The target was a bacterial transketolase.

Target sequence: MNYSQQEIQDLTQMAKRMRLAALDMTLSTGQGGAHLGGGMSCMEILAVLYGKVMKFDVQNPLNKERDRFLPSKNHCVLAHLPALAEVGYISREELCEFQKNGGRLTSYPKRPEIGLEYAGGSLGMALALGIGIALSARQQQKKNTIYVLLGDGELNEGSNWEAFMAAGHYRLNNLVAIIDRNHLAYDGNTEEVMGLESLQAKLESFRWQVSCCDGHKVESLLTAFADRAGHGPQVILADTVKGKGVSFMENRPEWHHHVLTQEQYEQAKKEIMES

Starting minibinder: MKVDAEFFRRLREIARKFRSLPSSLISIYAVAAAVPSGESELDPEEIRDFLEFLARGRSPLARALRRLLRDS

The two are predicted to dock like this:
Amino acid sequence: MNYSQQEIQDLTQMAKRMRLAALDMTLSTGQGGAHLGGGMSCMEILAVLYGKVMKFDVQNPLNKERDRFLPSKNHCVLAHLPALAEVGYISREELCEFQKNGGRLTSYPKRPEIGLEYAGGSLGMALALGIGIALSARQQQKKNTIYVLLGDGELNEGSNWEAFMAAGHYRLNNLVAIIDRNHLAYDGNTEEVMGLESLQAKLESFRWQVSCCDGHKVESLLTAFADRAGHGPQVILADTVKGKGVSFMENRPEWHHHVLTQEQYEQAKKEIMES
Amino acid sequence: MKVDAEFFRRLREIARKFRSLPSSLISIYAVAAAVPSGESELDPEEIRDFLEFLARGRSPLARALRRLLRDS
């Protein structure tokens, strides 16, 4: 094991703080609501990425050698912005500007000076863009890595499969995809809407190295990210729970996008703090 | 090299003309790189590197891409 118990604990506490921040952000939208289900499913993924795995410098945020993160799963915004605050790209207080008119955090913007490499509201082209970045980095002999987070529901889009095929063909060993495998698409359970399994067999057929993990265990995620053979692109199949951490959100389709009442906020906060 | 609206218009035209697997990937890249506000676009240097990579070889697509890059 390449990670100390202190590092694992620090990242676990980071994810807990990120969950609490997401509740604050959602409450501050008032009647607008937010995508808490999708945000809660990827808290540990983003905590591990920004807290340990990715190489970046908040004091030099446009460094050309930086690792890049592209959120194809745009509903991860409630995990992504708290992660940026945790590492110092933005202040914790600025998270309350989420969805406010005139703020820097409206509509999940592209603001690379604060770590937002890709506009989260754009169509699911992030994996294809990641291929372009990875090819450019290889041409320039850079050592950085391109990370792309996908939701499993978007795997019904054929363009993702074209990108998986191309990345495997080009053997892009500097490209890492993470699939937030929570089993809930917008229209219901993914295997009932349009079956995806076996994802491992499908992606291995495209020459991807598949690393499976528990997406809510920091040590499992760290092990999966380290399991890089370096022969081609890696995909991490992270088993997750939509709404993880709050009893009335877990596996509940209505929490895909929902208003958070003060009572719900207090209950969720209590559950996260006692976890 | 100027990566502007005219560049992307020409790139999209090339992508539509060549509908092979490399054309499909170029089409995806061209659409993503041509976001009107520029807010999700790659750096011009990254666009050039990607297109130069695809422009290697003897295919009609590769020749069209080399011409685009030369004229830009």

Every structure and every verdict on binding below came from a computed prediction, not a measurement.

The first mutant combined Y29M, E46N and F53I. The binder's Y29, in helix 2, grazed target G132. In helix 3, E46 formed a salt bridge with target R68 and rested against S136, while F53 lay against target L135 and Y170. The combination was predicted to diminish binding and was dropped. No reliable pose emerged, so loss of the salt bridge was only one possible cause.

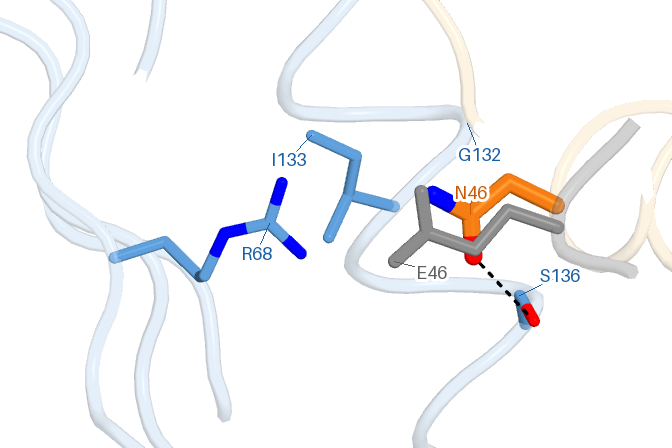
E46N near target R68, G132, I133 and S136, with the old side chain gray, the new one orange and target residues blue. In every panel, a dashed line is a polar contact in that particular model; a bond that most other predictions lack is treated as absent in the text.

L25Y and E46D altered a helix 2 leucine that skimmed target A166 and Y170, and the glutamate paired with target R68. The calculation strongly disfavored this mutant, leaving the starting sequence as the working design. Again the pose was uncertain. Aspartate keeps the charge but may have been too short, or tyrosine may have been too bulky.

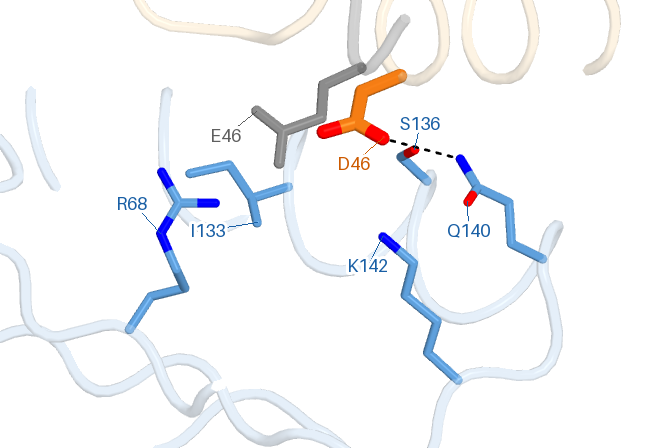
E46D among target R68, I133, S136, Q140 and K142.

E39R reversed the charge of a binder loop residue in marginal contact with target K110. It was predicted to boost binding and entered the working design. The arginine found no lasting partner; elsewhere, binder L25 gained contact with target I131, and binder D49 lost its packing against target Q140. These contacts offered no clear explanation.

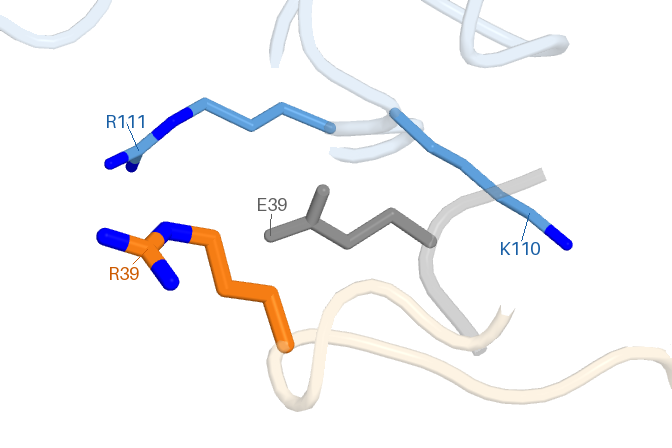
E39R near target K110 and R111, with the old binder superimposed on the new pose.

The next mutant paired S23A, at a helix 2 position without a stable target contact, with F53Y, whose original ring met target L135 and Y170. The calculation favored the pair, and both were kept. A23 stayed clear of the target, and Y53 retained the same neighbors. Alanine may have stabilized the helix, or the added hydroxyl may have suited the polar edge of the site.

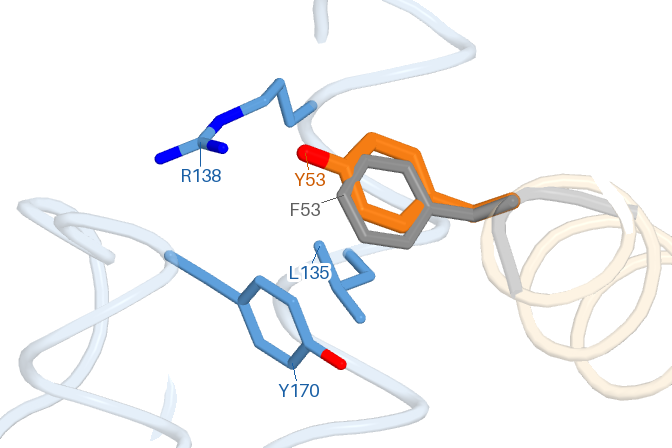
F53Y beside target L135, R138 and Y170.

L21I and E46Y replaced a helix 2 leucine lying against target M165 and A166, and the glutamate that engaged target R68 and S136. Predicted to be severely damaging, they were discarded. I21 touched target E162 and M165, while Y46 hydrogen-bonded to target R68 and contacted I133 and S136. A neutral ring was plausibly a poor substitute for a charge pair, although the β-branched isoleucine could also have fitted the helix less well.

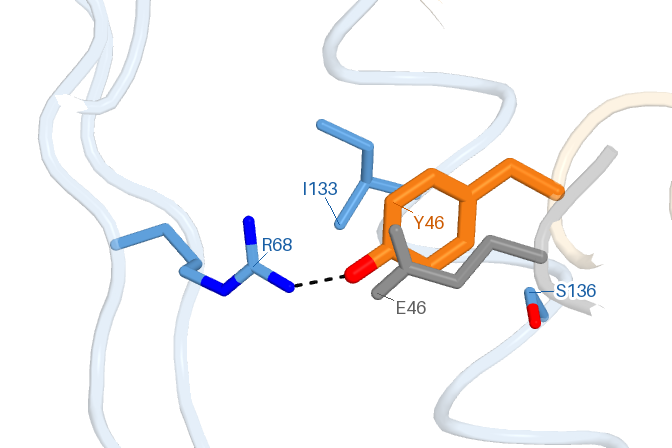
E46Y with target R68, I133 and S136.

Y29D was tested with D49P. Binder Y29 now rested on target L129 and G132, and D49, in helix 3, hydrogen-bonded to target S136 and Q140. The mutant was disfavored by the calculation and set aside. D29 held no steady contact, and P49 sat against target S136, Q139 and Q140 without those hydrogen bonds. The pose shifted, separating binder L21 from target M165 and A166. Either losing the ring or placing proline within a helix could have unsettled the interface.

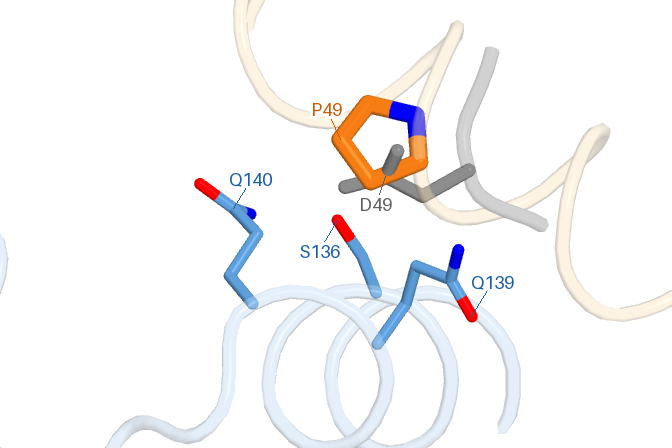
D49P facing target S136, Q139 and Q140.

R56S shortened a helix 3 residue that only brushed target Q139. The change was predicted to be tolerated, with no clear gain, so the working design kept arginine. S56 made no persistent contact, suggesting that this peripheral interaction had contributed little.

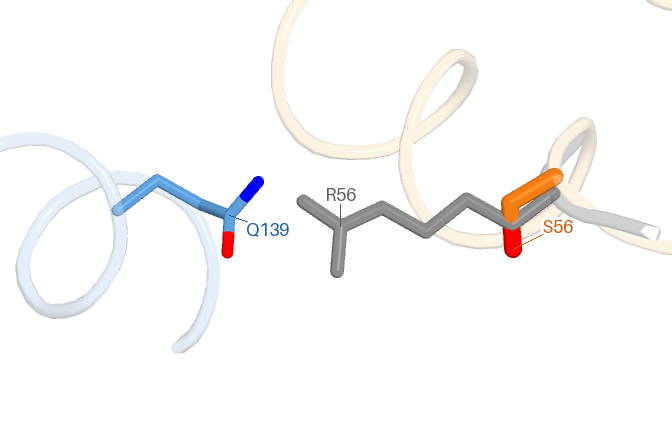
R56S near target Q139.

P22V and E41Y came together. P22, in helix 2, lightly touched target Y170, while loop residue E41 leaned on target K110 and hydrogen-bonded to it through its own backbone. The pair was predicted to be advantageous and was carried forward. V22 still only grazed its neighbor, but Y41 spread across target K110, E117 and Y118 and hydrogen-bonded to the backbone of A119. Binder Y53 also reached target Q139. Broader loop packing may have helped, as may removing proline from the helix.

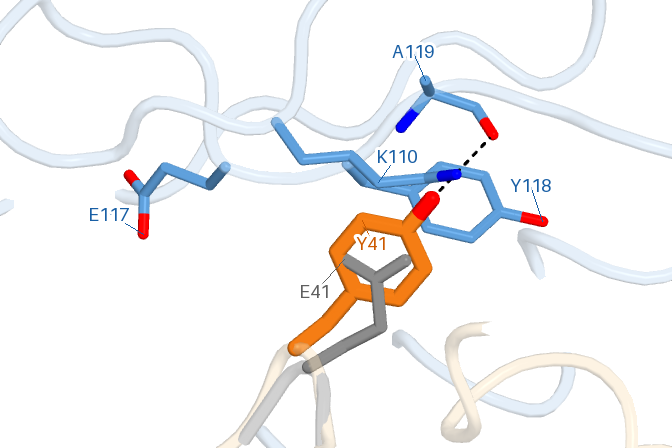
E41Y alongside target K110, E117, Y118 and A119.

Y41V and F50M removed two binder rings: the loop tyrosine lying on target K110, E117 and Y118, and a helix 3 phenylalanine covering target G132 and L135. Binding was predicted to diminish, and both rings stayed. V41 contacted target L70, E117, Y118 and L129, with a hydrogen bond from its backbone to target R68. M50 kept target G132 but lost L135. Either the rearranged loop or the reduced hydrophobic packing could have been responsible.

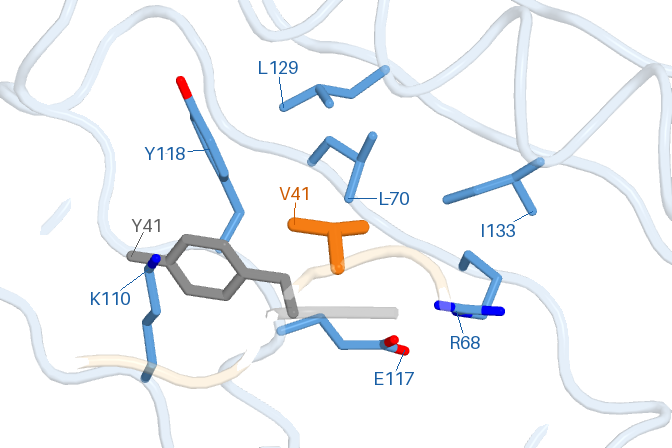
Y41V amid target R68, L70, K110, E117, Y118, L129 and I133.

Y41N changed the same loop tyrosine, this time with Y53F. Binder Y53 had been touching target L135, Q139 and Y170 and hydrogen-bonding to R138. The calculation was indifferent to the pair, and the working design stood. N41 contacted only target K110, and F53 only target L135 and Y170. Apparently neither the ring at position 41 nor the hydroxyl at position 53 was essential.

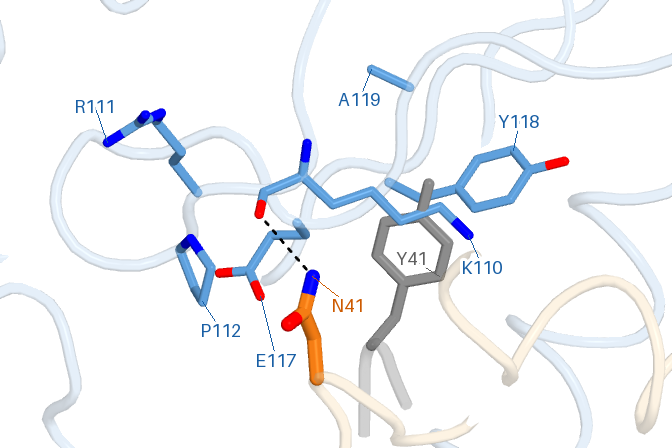
Y41N near target K110, R111, P112, E117, Y118 and A119.

F50L, made alone, replaced the binder ring that spanned target G132 and L135. It was predicted to diminish binding sharply and was not retained. Like methionine, leucine reached G132 but not L135. Helix 2 also lost the hydrogen bond from S24 to target E162 and the contacts of L25 with target I131 and A163. Glycine leaves an open patch on a helix surface, and a broad, flat ring probably covered this patch and its neighbor better than either aliphatic side chain.

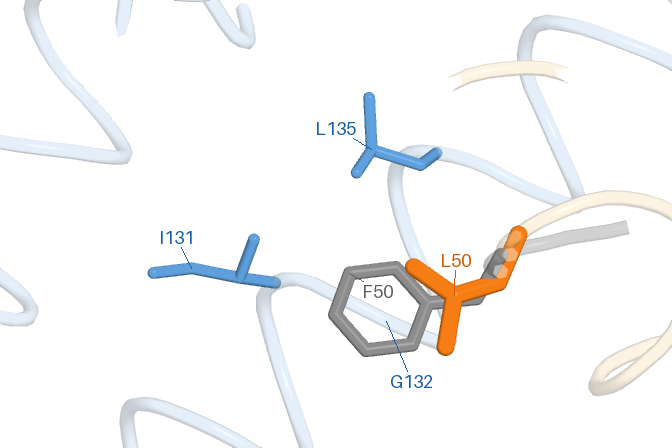
F50L opposite target I131, G132 and L135.

Y29E put an acid in place of the helix 2 ring resting on target L129 and G132. This change was heavily disfavored by the calculation, so tyrosine remained. E29 touched only target L129, and binder L25, I28 and V31 lost their respective contacts with target A163, S159 and M125. A carboxylate is costly to bury against a nonpolar surface, an explanation also consistent with the earlier mutant containing Y29D.

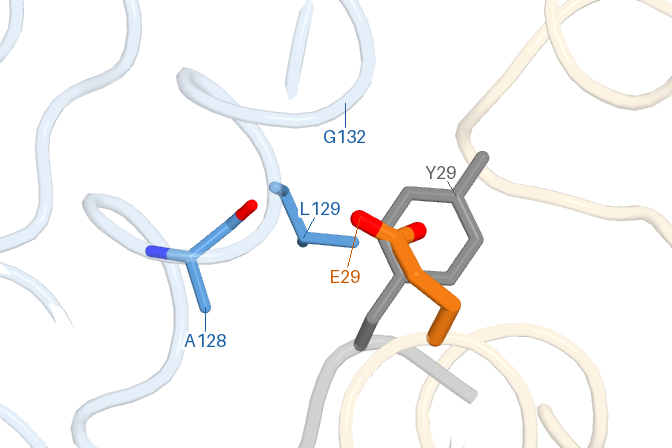
Y29E beside target A128, L129 and G132.

Y41N was then combined with D49A. Binder Y41 lay along target K110, E117 and Y118, and binder D49 hydrogen-bonded to target S136 and Q140. The changes were predicted to be neutral together and were not adopted. N41 retained contact with target K110 and a hydrogen bond to the A119 backbone, while A49 fitted against target S136, Q139 and Q140. The aspartate's hydrogen bonds seemed dispensable, although opposing effects might have canceled.

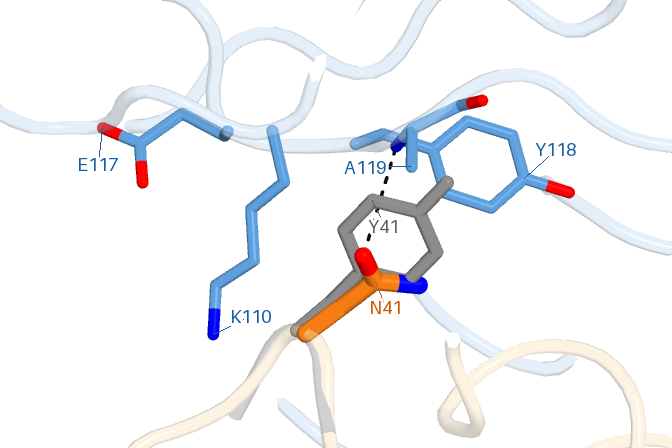
Y41N with target K110, E117, Y118 and A119.

D49E and F50Y enlarged adjacent helix 3 residues, the first bonded to target S136 and Q140, the second seated on target G132 and L135. Predicted binding was about the same, and neither change was kept. E49 touched the same partners without hydrogen bonds, and Y50 preserved both of the phenylalanine's contacts. Set beside F50L, this supported a need for an aromatic ring at position 50.

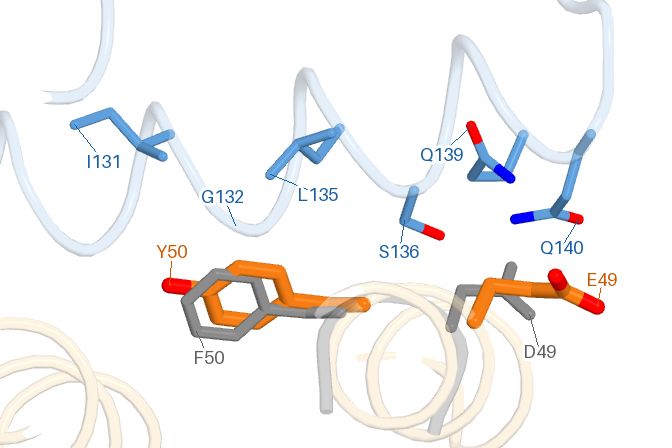
F50Y and D49E facing target I131, G132, L135, S136, Q139 and Q140.

L21F and V31M added bulk to helix 2, where L21 met target E162, M165 and A166, and V31 met target M125. The mutant was predicted to be damaging and was left behind. Both new side chains kept the old partners, while binder L25 moved from target A163 to A166. Crowding was possible, but the contacts did not establish a cause.

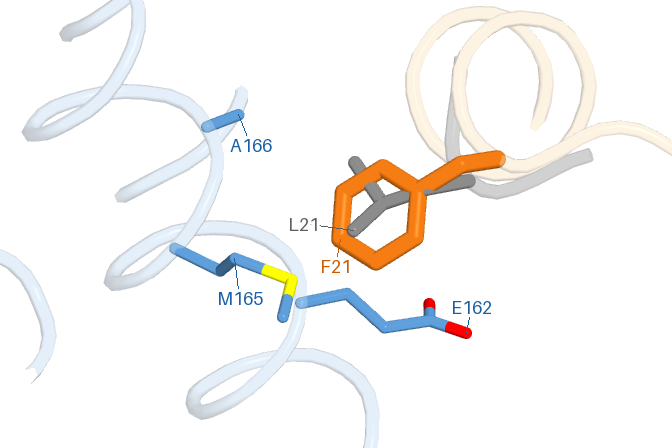
L21F against target E162, M165 and A166.

Another mutant brought together I26V, S40A and D49A. Neither I26 in helix 2 nor S40 in the loop had a stable target contact, whereas D49 hydrogen-bonded to target S136 and Q140. The calculation favored the combination, which became the working design. V26 remained off the interface, A40 reached target L129, and A49 nestled against target S136, Q139 and Q140. In the binder loop, the G38 backbone now hydrogen-bonded to target K110, and the R39 backbone to that of target A119. A better-seated loop and alanine's preference for helices may both have contributed, but no change could be credited individually.

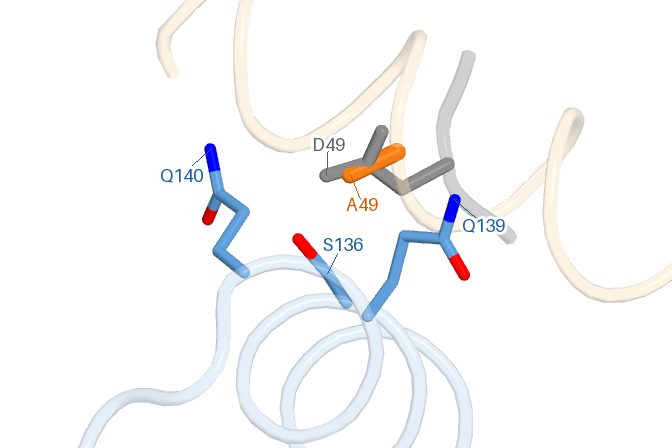
D49A beside target S136, Q139 and Q140.

This design, carrying P22V, S23A, I26V, E39R, S40A, E41Y, D49A and F53Y, was the best overall and was predicted to bind far better than the starting minibinder.

Final sequence: MKVDAEFFRRLREIARKFRSLVASLVSIYAVAAAVPSGRAYLDPEEIRAFLEYLARGRSPLARALRRLLRDS

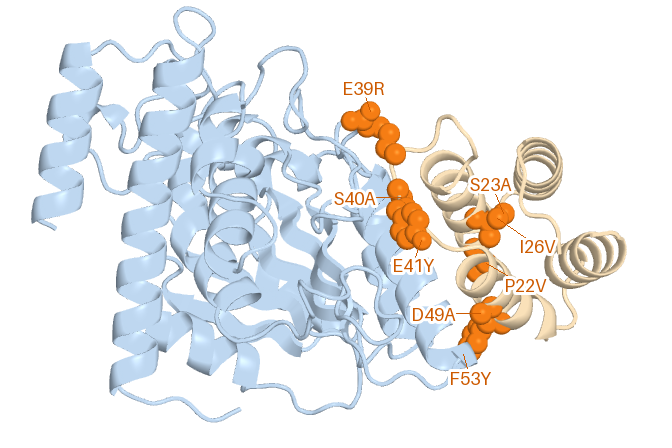
The final complex, with the target pale blue, the binder pale orange and side chains that differ from the start as orange spheres.

Against this target, the predictions favored a hydrophobic center with aromatic rings at binder positions 29 and 50, covering target G132 and its neighbors L129 and L135. These positions had the firmest evidence, since Y29E and F50L were each predicted to be very damaging alone. Binder L21, L25, I28, V31 and A32 extended that surface with aliphatic side chains toward target M125, A128, L129 and the helix bearing M165. Beside it, the predictions favored glutamate at binder position 46, paired with target R68, although its replacements were never tested singly.

The edges were more permissive. The favored design had a binder loop at positions 38 to 41 that hydrogen-bonded largely through its backbone, small alanines at 40 and 49, and a ring at 53 against target L135 and Y170. Asparagine at binder position 41, phenylalanine at 53 and serine at 56 appeared in tolerated mutants. The predictions argued against an acid at binder position 29 or an aliphatic residue at 50 and, less certainly because the changes came in combinations, against replacing E46, adding bulk at 21, 25 or 31, or introducing valine at 41 or proline at 49.